The target is 8-oxo-dGTP diphosphatase.

Target sequence: MKSIEVVAGVLTRTQNGAVEFFATARGYGNYKGFWEFPGGKMEAGETREQALARELREELAVQVEVGDFICTVEHDYPNFHLTMHCLYCSMVGGELTLLEHEAARWVPLGDLDSLKWCPADIKVVENLKKCYI

Starting nanobody, with both chains numbered sequentially: QVQLQESGGGLVQPGGSLRLSCAASGLTVRITYSSWYRQAPGKERELVATTSRTGRSIQYADSVKGRFTISRDNAKNTVSLQMNSLKPEDTAVYYCNLEHDDPHDPLDYWGQGTQVTVSS

This is the structural model for those sequences.
Amino acid sequence: MKSIEVVAGVLTRTQNGAVEFFATARGYGNYKGFWEFPGGKMEAGETREQALARELREELAVQVEVGDFICTVEHDYPNFHLTMHCLYCSMVGGELTLLEHEAARWVPLGDLDSLKWCPADIKVVENLKKCYI
Amino acid sequence: QVQLQESGGGLVQPGGSLRLSCAASGLTVRITYSSWYRQAPGKERELVATTSRTGRSIQYADSVKGRFTISRDNAKNTVSLQMNSLKPEDTAVYYCNLEHDDPHDPLDYWGQGTQVTVSS
């Protein structure tokens, strides 16, 4: 089974004293319309932080500071295995622009379950809820 | 609909040069790897060259190292193969391959191929 190693970034903000998480909806493929935390495949020689900063710049046109590790998700899709390293991020520059995704939302903690998440991202949501209990 | 258009093939004498180009249209995703493969009659398809989006990972088949150069133009969604010092053994159909290593749905796209013939 093919394996891919990816990073995902959880951008946060505080709105009226409550944390919100930036989620994006895929505009392509078998999971078009499903929600994910933005990110992508690590390239040879990259650290997780380098890969995540590059992916967010390429997908969203933003510069980020990569923060604390959240979790690693291991997930079997029908034809490949996914290893996804999730880290917190904060914006430090750029103009947030959807270069690949069809939609985006800043989602309050209490509304995370209202989105139709990609299968692997469900575990990320579960971890986030544990962090903010 | 994603479509790959290959060009630049043809007949060339040994020692000559050709430049292959592959232009993609209809792409809605970023391509993570761009590659050229070739298949000679009666042989299996083989990797010739590949490059990552950033250019940090470039690989060549041993048989073409020093003679072939892969390059890409991310703004135009094109990938090229400069082929120098061509030999009869390079005769094959050359295929463009573009990969999107998506976390949830890996995709790849293939061109129809372009013939390269190296003959006196």
């Amino acid at each position: 089974m093919k394996s891919i190693e990816v990073v995902a970034g959880v951008l946060t903000r505080t709105q009226n004293g409550a944390v919100e998480f930036f989620a994006t909806a895929r505009g392509y493929g078998n999971y078009k319309g499903f929600w994910e935390f933005p990110g992508g495949k690590m390239e040879a020689g990259e650290t997780r932080e380098q890969a995540l900063a590059r992916e967010l710049r390429e997908e969203l046109a933003v510069q980020v500071e990569v923060g604390d590790f959240i979790c690693t998700v291991e997930h079997d899709y029908p034809n490949f295995h996914l290893t996804m390293h999730c880290l917190y991020c904060s914006m430090v520059g750029g103009e947030l622009t959807l270069l690949e995704h069809e939609a985006a939302r800043w989602v309050p903690l209490g509304d995370l379950d209202s989105l139709k998440w990609c299968p692997a991202d469900i575990k990320v949501v579960e971890n986030l809820k544990k962090c903010y209990i | 609909q994603v479509q790959l258009q290959e060009s630049g093939g043809g007949l060339v004498q040994p020692g000559g040069s050709l430049r292959l180009s592959c232009a993609a249209s209809g792409l809605t995703v970023r391509i993570t790897y761009s590659s050229w493969y070739r298949q000679a009659p009666g042989k299996e398809r083989e990797l010739v060259a590949t490059t990552s989006r950033t250019g940090r990972s470039i690989q060549y088949a041993d048989s073409v190292k020093g003679r072939f150069t892969i390059s890409r133009d991310n703004a135009k969604n094109t990938v090229s193969l400069q082929m120098n010092s061509l030999k009869p053994e390079d005769t094959a159909v050359y295929y463009c391959n573009l990969e999107h290593d998506d976390p949830h749905d890996p995709l790849d796209y293939w061109g129809q191929g372009t013939q390269v013939t190296v003959s006196s």

All structures and binding effects described here are computed predictions, not laboratory measurements.

## Mutant 1: P103N

Per the model, P103N probably impairs recognition of the target. In the starting design, our first baseline, CDR3 residue P103 rests against target V6. The asparagine cannot be placed with confidence, so any explanation is tentative: a polar amide may be a poor match for this nonpolar neighbor. The baseline keeps proline.

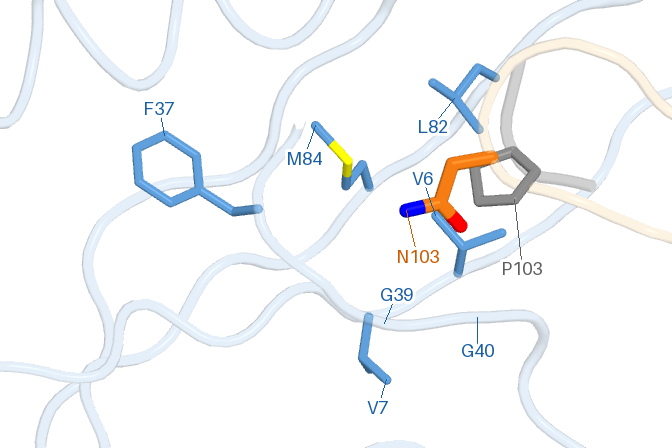
P103N near target V6, G39 and G40, with the old side chain in gray, the new one in orange and target residues in blue. Throughout, dashed lines are the polar contacts of just the one model drawn; the text counts only contacts that most of the models share.

## Mutant 2: V29I+P103M+D105E

Following V29I+P103M+D105E, the binder is predicted to bind more strongly. In CDR1, I29 lies against target Y28 as valine did, and in CDR3, E105 keeps the aspartate's hydrogen bonds to target N30. The clearest change is at binder position 103, where methionine reaches beyond target V6 to G39 and G40. A long, flexible side chain plausibly fills that space better, although this mutant alone cannot assign credit. All three mutations enter the baseline.

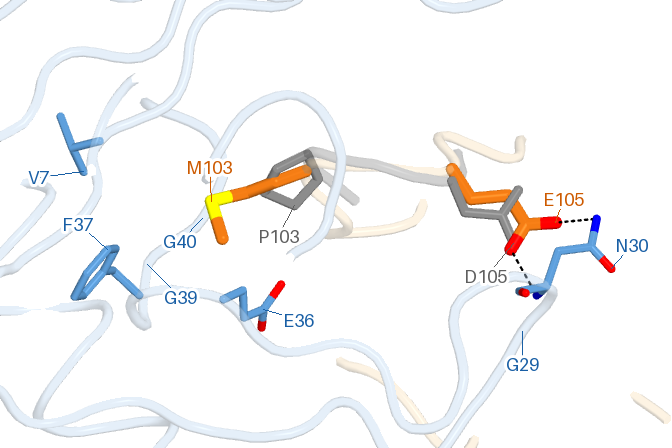
P103M and D105E with target G29, N30, G39 and G40.

## Mutant 3: T32M+T54I+D102P

T32M+T54I+D102P is worth a look, because it is predicted to impair binding. Binder residue 32 loses its contact with target K41. In CDR2, I54 gives up the threonine's hydrogen bonds to target E43 and leans on E58. In CDR3, P102 trades a salt bridge to target R26 and a hydrogen bond to Y28 for packing against I4 and K41. The lost polar pairings may collectively explain the result, and the baseline stands.

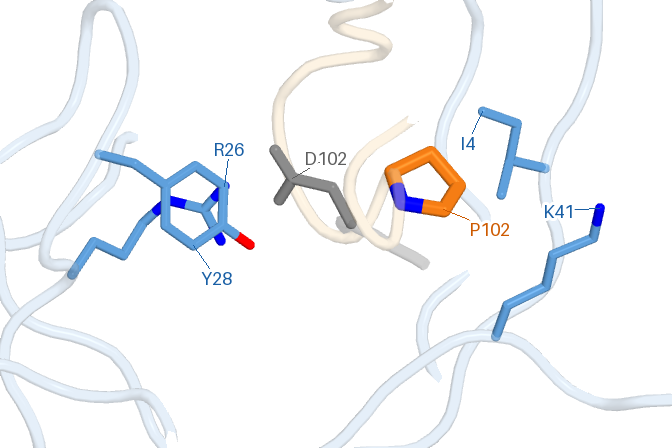
D102P among target I4, R26, Y28 and K41.

## Mutant 4: H100R

With H100R, the modelled complex seems more tightly bound. The CDR3 histidine sits against target Y28 and makes a backbone hydrogen bond to K41. Arginine instead hydrogen-bonds to that tyrosine and forms a salt bridge with target E100. Its reach and positive charge probably let it serve both partners at once. R100 joins the baseline.

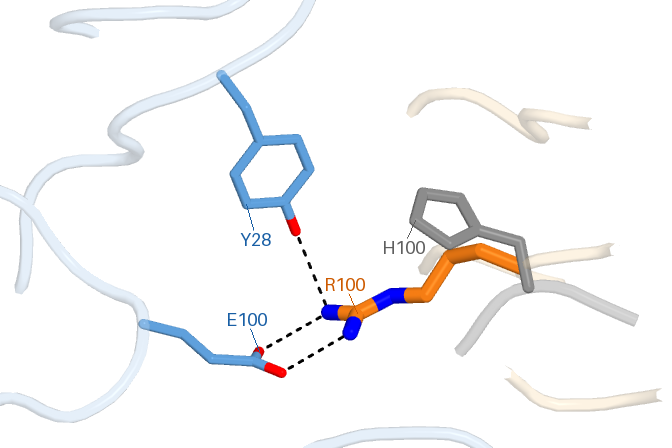
H100R beside target Y28 and E100.

## Mutant 5: P106R

Per the model, P106R probably enhances recognition of the target. The CDR3 proline touches only target F80, whereas arginine lies against K2, I4 and F80. Binder M103 also extends its contacts to target E36 and P38. Arginine has a long hydrocarbon stem, and the added packing apparently outweighs placing a positive charge near target K2. This mutant becomes the baseline.

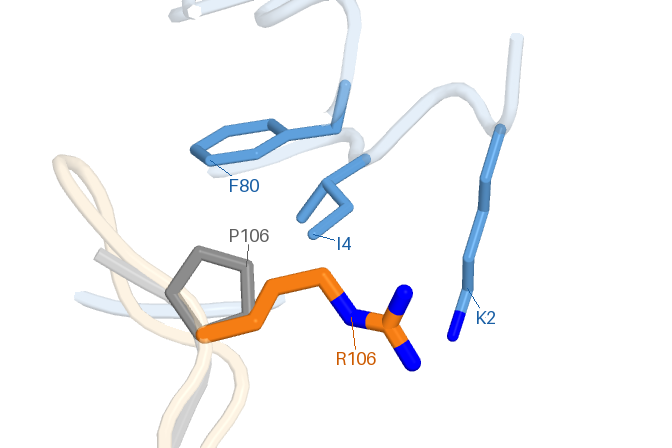
P106R with target K2, I4 and F80.

## Mutant 6: H104E

Following H104E, the binder is predicted to bind much more weakly. The CDR3 histidine nestles among target R26, Y31, E36, Y77 and C118, hydrogen-bonding to E36, Y77 and D121. Glutamate makes none of these bonds and rests against target N30, Y31 and F80. A carboxylate is probably unwelcome in a site with two acidic residues, where histidine can donate hydrogen bonds. H104 stays.

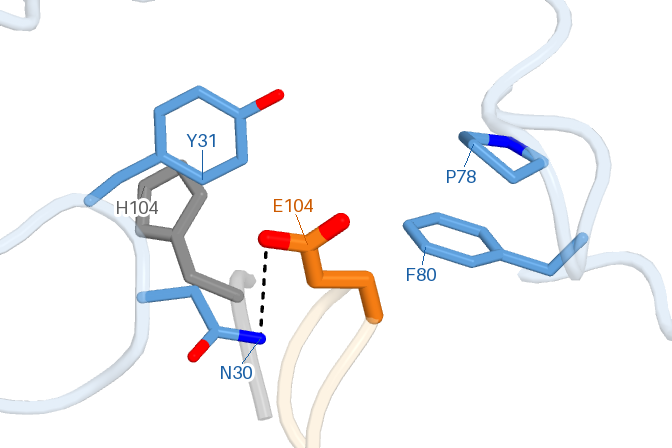
H104E with target N30, Y31 and F80, the old binder laid onto the new pose.

## Mutant 7: T28S+R30S+R106Q

T28S+R30S+R106Q merits attention, because it sharply impairs computed binding. Binder T28 only grazes the target, so it has little contact to lose. Binder R30, in CDR1, forms salt bridges with target E55, E58, E59 and E100, while serine holds on to nothing. Binder Q106 keeps target F80 but leaves K2 and I4. Abandoning the acidic cluster is a likely cost, though it is not isolated here. None of these mutations is kept.

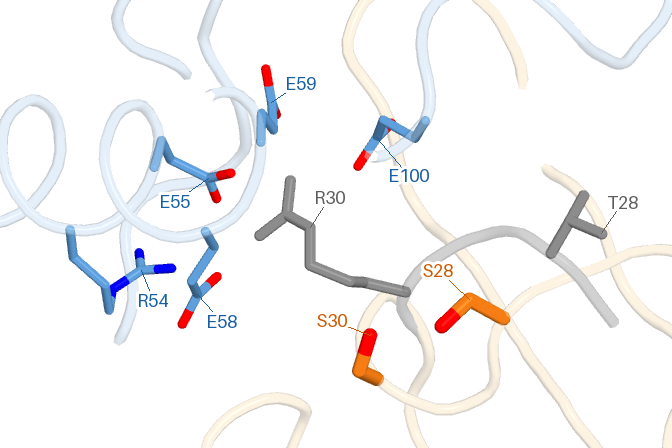
R30S and T28S near target E55, E58, E59 and E100.

## Mutant 8: S52N

With S52N, the modelled complex seems more loosely bound. The CDR2 serine hydrogen-bonds to target E43, but asparagine finds no lasting partner. Neighboring binder R53 also loses its backbone hydrogen bond to E43. Both serine and asparagine are polar, which suggests that size and geometry make the difference. The baseline retains S52.

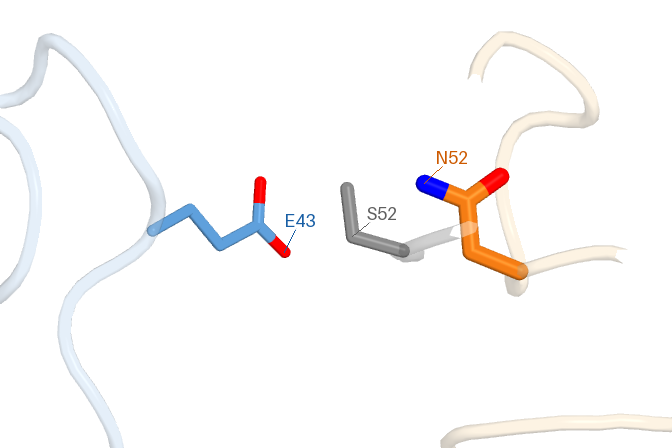
S52N beside target E43.

## Mutant 9: R30Y

Per the model, R30Y probably impairs recognition of the target. Tyrosine preserves much of the arginine's footprint: it lies against target E55, E58, E59 and E100, hydrogen-bonds to E55 and keeps the backbone bond to E100. What it cannot supply is the salt bridges. We can infer that this acidic patch favors positive charge as well as bulk, and binder R30 stays.

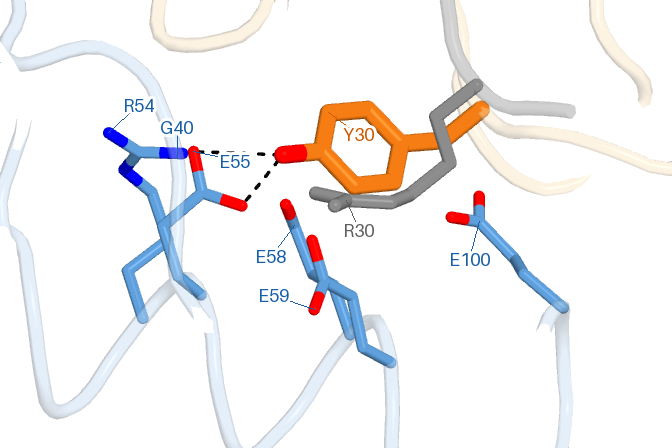
R30Y among target E55, E58, E59 and E100.

## Mutant 10: I29R

Following I29R, predicted binding is much weaker. Arginine keeps the isoleucine's packing against target Y28 and E100, and even adds a hydrogen bond to the backbone of the latter. Nearby, binder R30 loses packing on target E59, and binder R53 loses its backbone bond to E43. These small changes do not readily explain so large a drop. The baseline is unchanged.

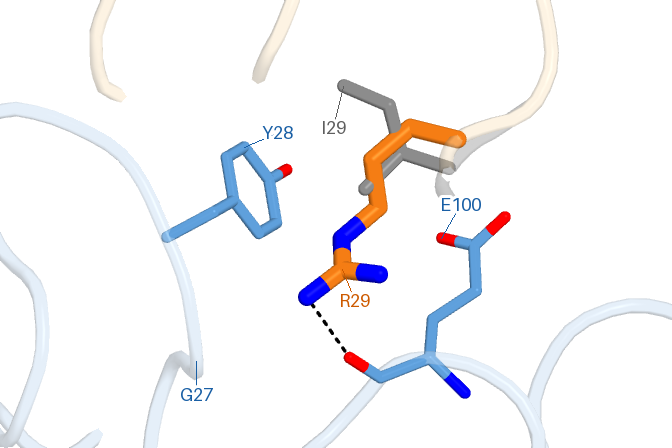
I29R with target G27, Y28 and E100.

## Mutant 11: T28H+T54W+L107T

T28H+T54W+L107T deserves a look, because it is expected to impair binding greatly. Binder residue 28 remains at the fringe of the interface, while in CDR3, T107 loses the leucine's contact with target Y28. Binder W54 leaves target E43 to hydrogen-bond with E58, and binder R53 loses its bonds to both glutamates. As in mutant 3, a larger residue at position 54 accompanies a broken E43 pairing, but neither case tests it alone. All three mutations are dropped.

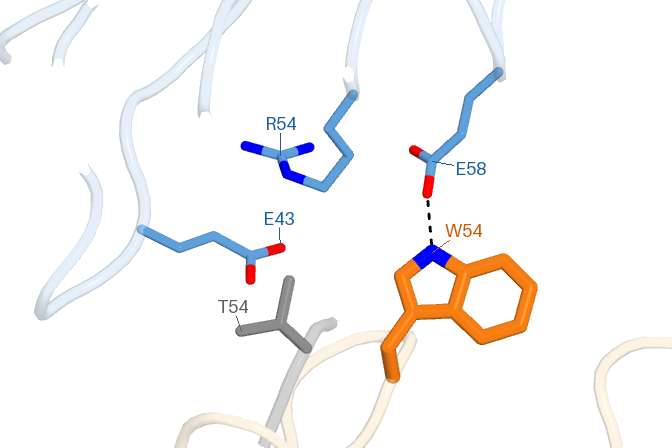
T54W near target E43, R54 and E58.

## Mutant 12: M103P

With M103P, the modelled complex seems more loosely bound. Restoring the original proline shrinks a contact spanning target V6, E36, P38, G39 and G40 to V6 alone. Binder H104 and R106 lose some packing too. This reversion isolates one mutation from mutant 2 and supports the idea that methionine helps by filling space. M103 remains.

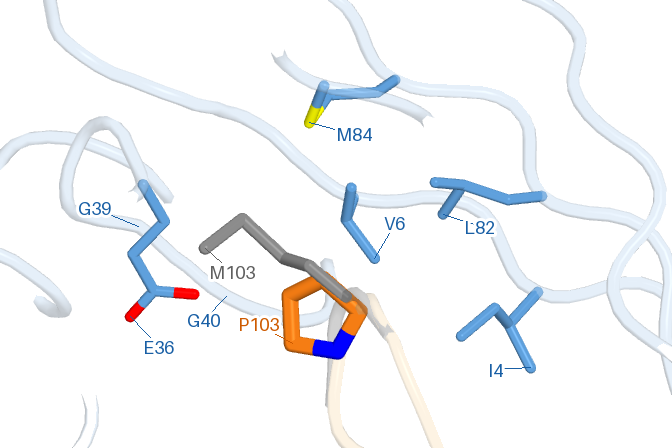
M103P with target V6, E36, G39 and G40.

## Mutant 13: G55N

Per the model, G55N probably impairs recognition of the target severely. The CDR2 glycine only brushes target E43, and asparagine makes no stable contact. However, binder S52 and the backbone of R53 both lose hydrogen bonds to E43. Glycine allows unusual backbone angles, so it may shape the turn that presents those neighbors. The baseline keeps it.

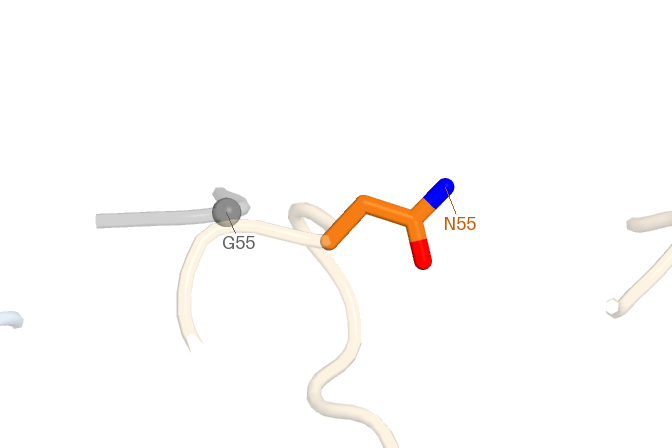
G55N, with no target residue close enough to be drawn.

## Mutant 14: I29A+R100K+R106Y

Following I29A+R100K+R106Y, the binder is expected to bind far more weakly. Binder A29 still touches target Y28 but no longer reaches E100. Binder K100 retains the salt bridge to target E100 without the hydrogen bond to Y28. Binder Y106 leaves target I4 and F80 and scarcely meets K2. Every mutation removes something, so the blame cannot be apportioned, and the baseline stands.

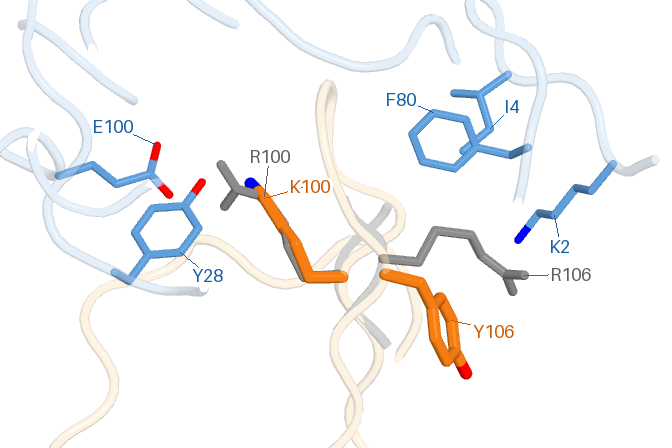
R106Y and R100K with target K2, I4, Y28, F80 and E100.

## Mutant 15: R56K

R56K is worth examining, because it impairs predicted binding. The CDR2 arginine lies against target E46, whereas lysine only skims A44. Binder S52, R53 and T54 each lose a hydrogen bond to target E43. Since the charge is conserved, arginine's broad, flat tip may be what steadies this loop. R56 is retained.

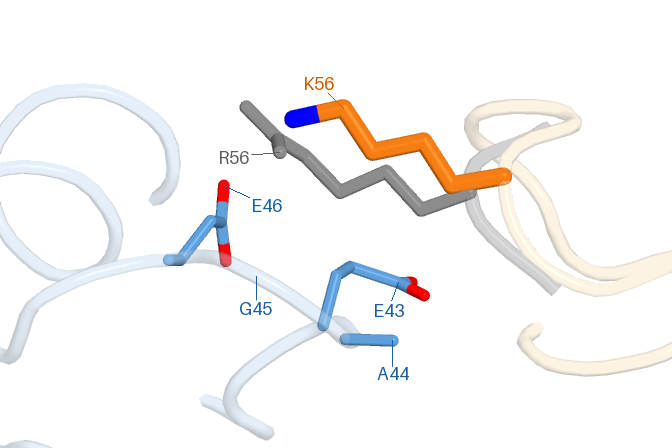
R56K near target E43, A44 and E46.

## Mutant 16: R30T+R56N+H104F

With R30T+R56N+H104F, the modelled complex seems far more loosely bound, and the binder shifts on the target. Binder T30 hydrogen-bonds to target E100 but forms no salt bridges, and binder N56 hardly reaches E46. Binder F104 keeps ring packing against target R26, Y31 and Y77, yet cannot make the histidine's hydrogen bonds. All three positions also suffer when changed singly, to other residues, so each may contribute. The baseline is unchanged.

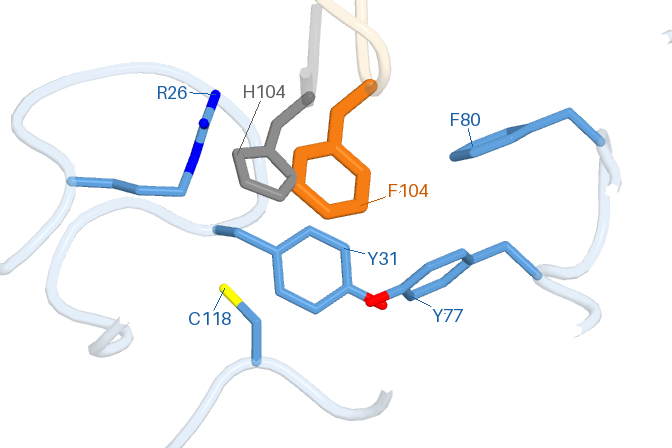
H104F with target R26, Y31, Y77 and F80, the old binder laid onto the new pose.

## Mutant 17: Y33Q

Per the model, Y33Q probably enhances recognition of the target. The CDR1 tyrosine rests against target K41, while glutamine has no persistent target contact. Binder D101 regains a salt bridge to K41, perhaps because the lysine has more room. That bridge also returns in the weaker mutants 6 through 15, however, so the contacts do not fully explain the gain. Q33 enters the baseline.

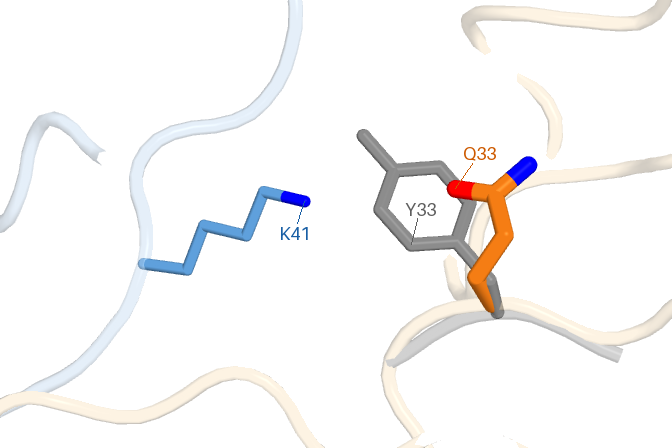
Y33Q beside target K41.

## What this target favors

The best design overall is mutant 17, carrying V29I+Y33Q+H100R+P103M+D105E+P106R. It is predicted to bind far better than the starting nanobody, with a confidently modelled interface.

Final sequence: QVQLQESGGGLVQPGGSLRLSCAASGLTIRITQSSWYRQAPGKERELVATTSRTGRSIQYADSVKGRFTISRDNAKNTVSLQMNSLKPEDTAVYYCNLERDDMHERLDYWGQGTQVTVSS

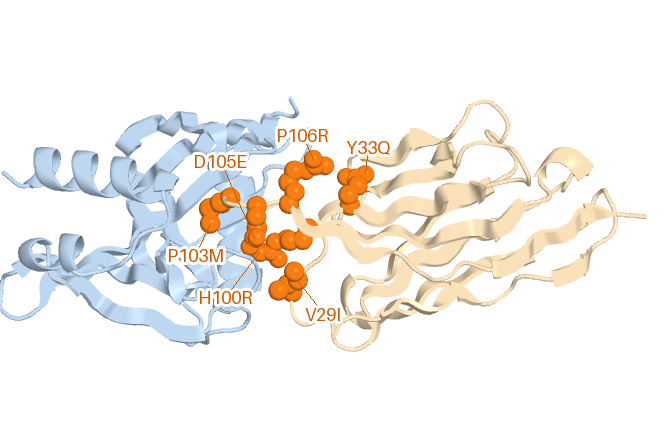
The whole final complex, with the target in pale blue, the binder in pale orange and side chains that differ from the start as orange spheres.

In CDR3, the predictions favor a long nonpolar side chain at 103, methionine, to cover target V6 and the stretch around G39. At binder position 104 they favor histidine, whose ring both packs and hydrogen-bonds to target E36, Y77 and D121. Arginine suits binder position 100, linking target Y28 and E100, and position 106, lying along target I4 and F80. Acidic binder residues 101, 102 and 105 pair with target K2, K41 and R26, though none is tested alone.

In CDR1, the predictions favor arginine at 30 against the target's glutamate cluster, isoleucine over arginine at 29, and glutamine over tyrosine at 33. In CDR2, they favor keeping the small hydroxyl residues S52 and T54 on target E43, supported by binder G55 and R56.

The binder changes to avoid, by these predictions, are an acid at 104, proline or asparagine at 103, loss of charge at 30, and substitutions that loosen CDR2's hold on target E43, even ones as mild as arginine to lysine.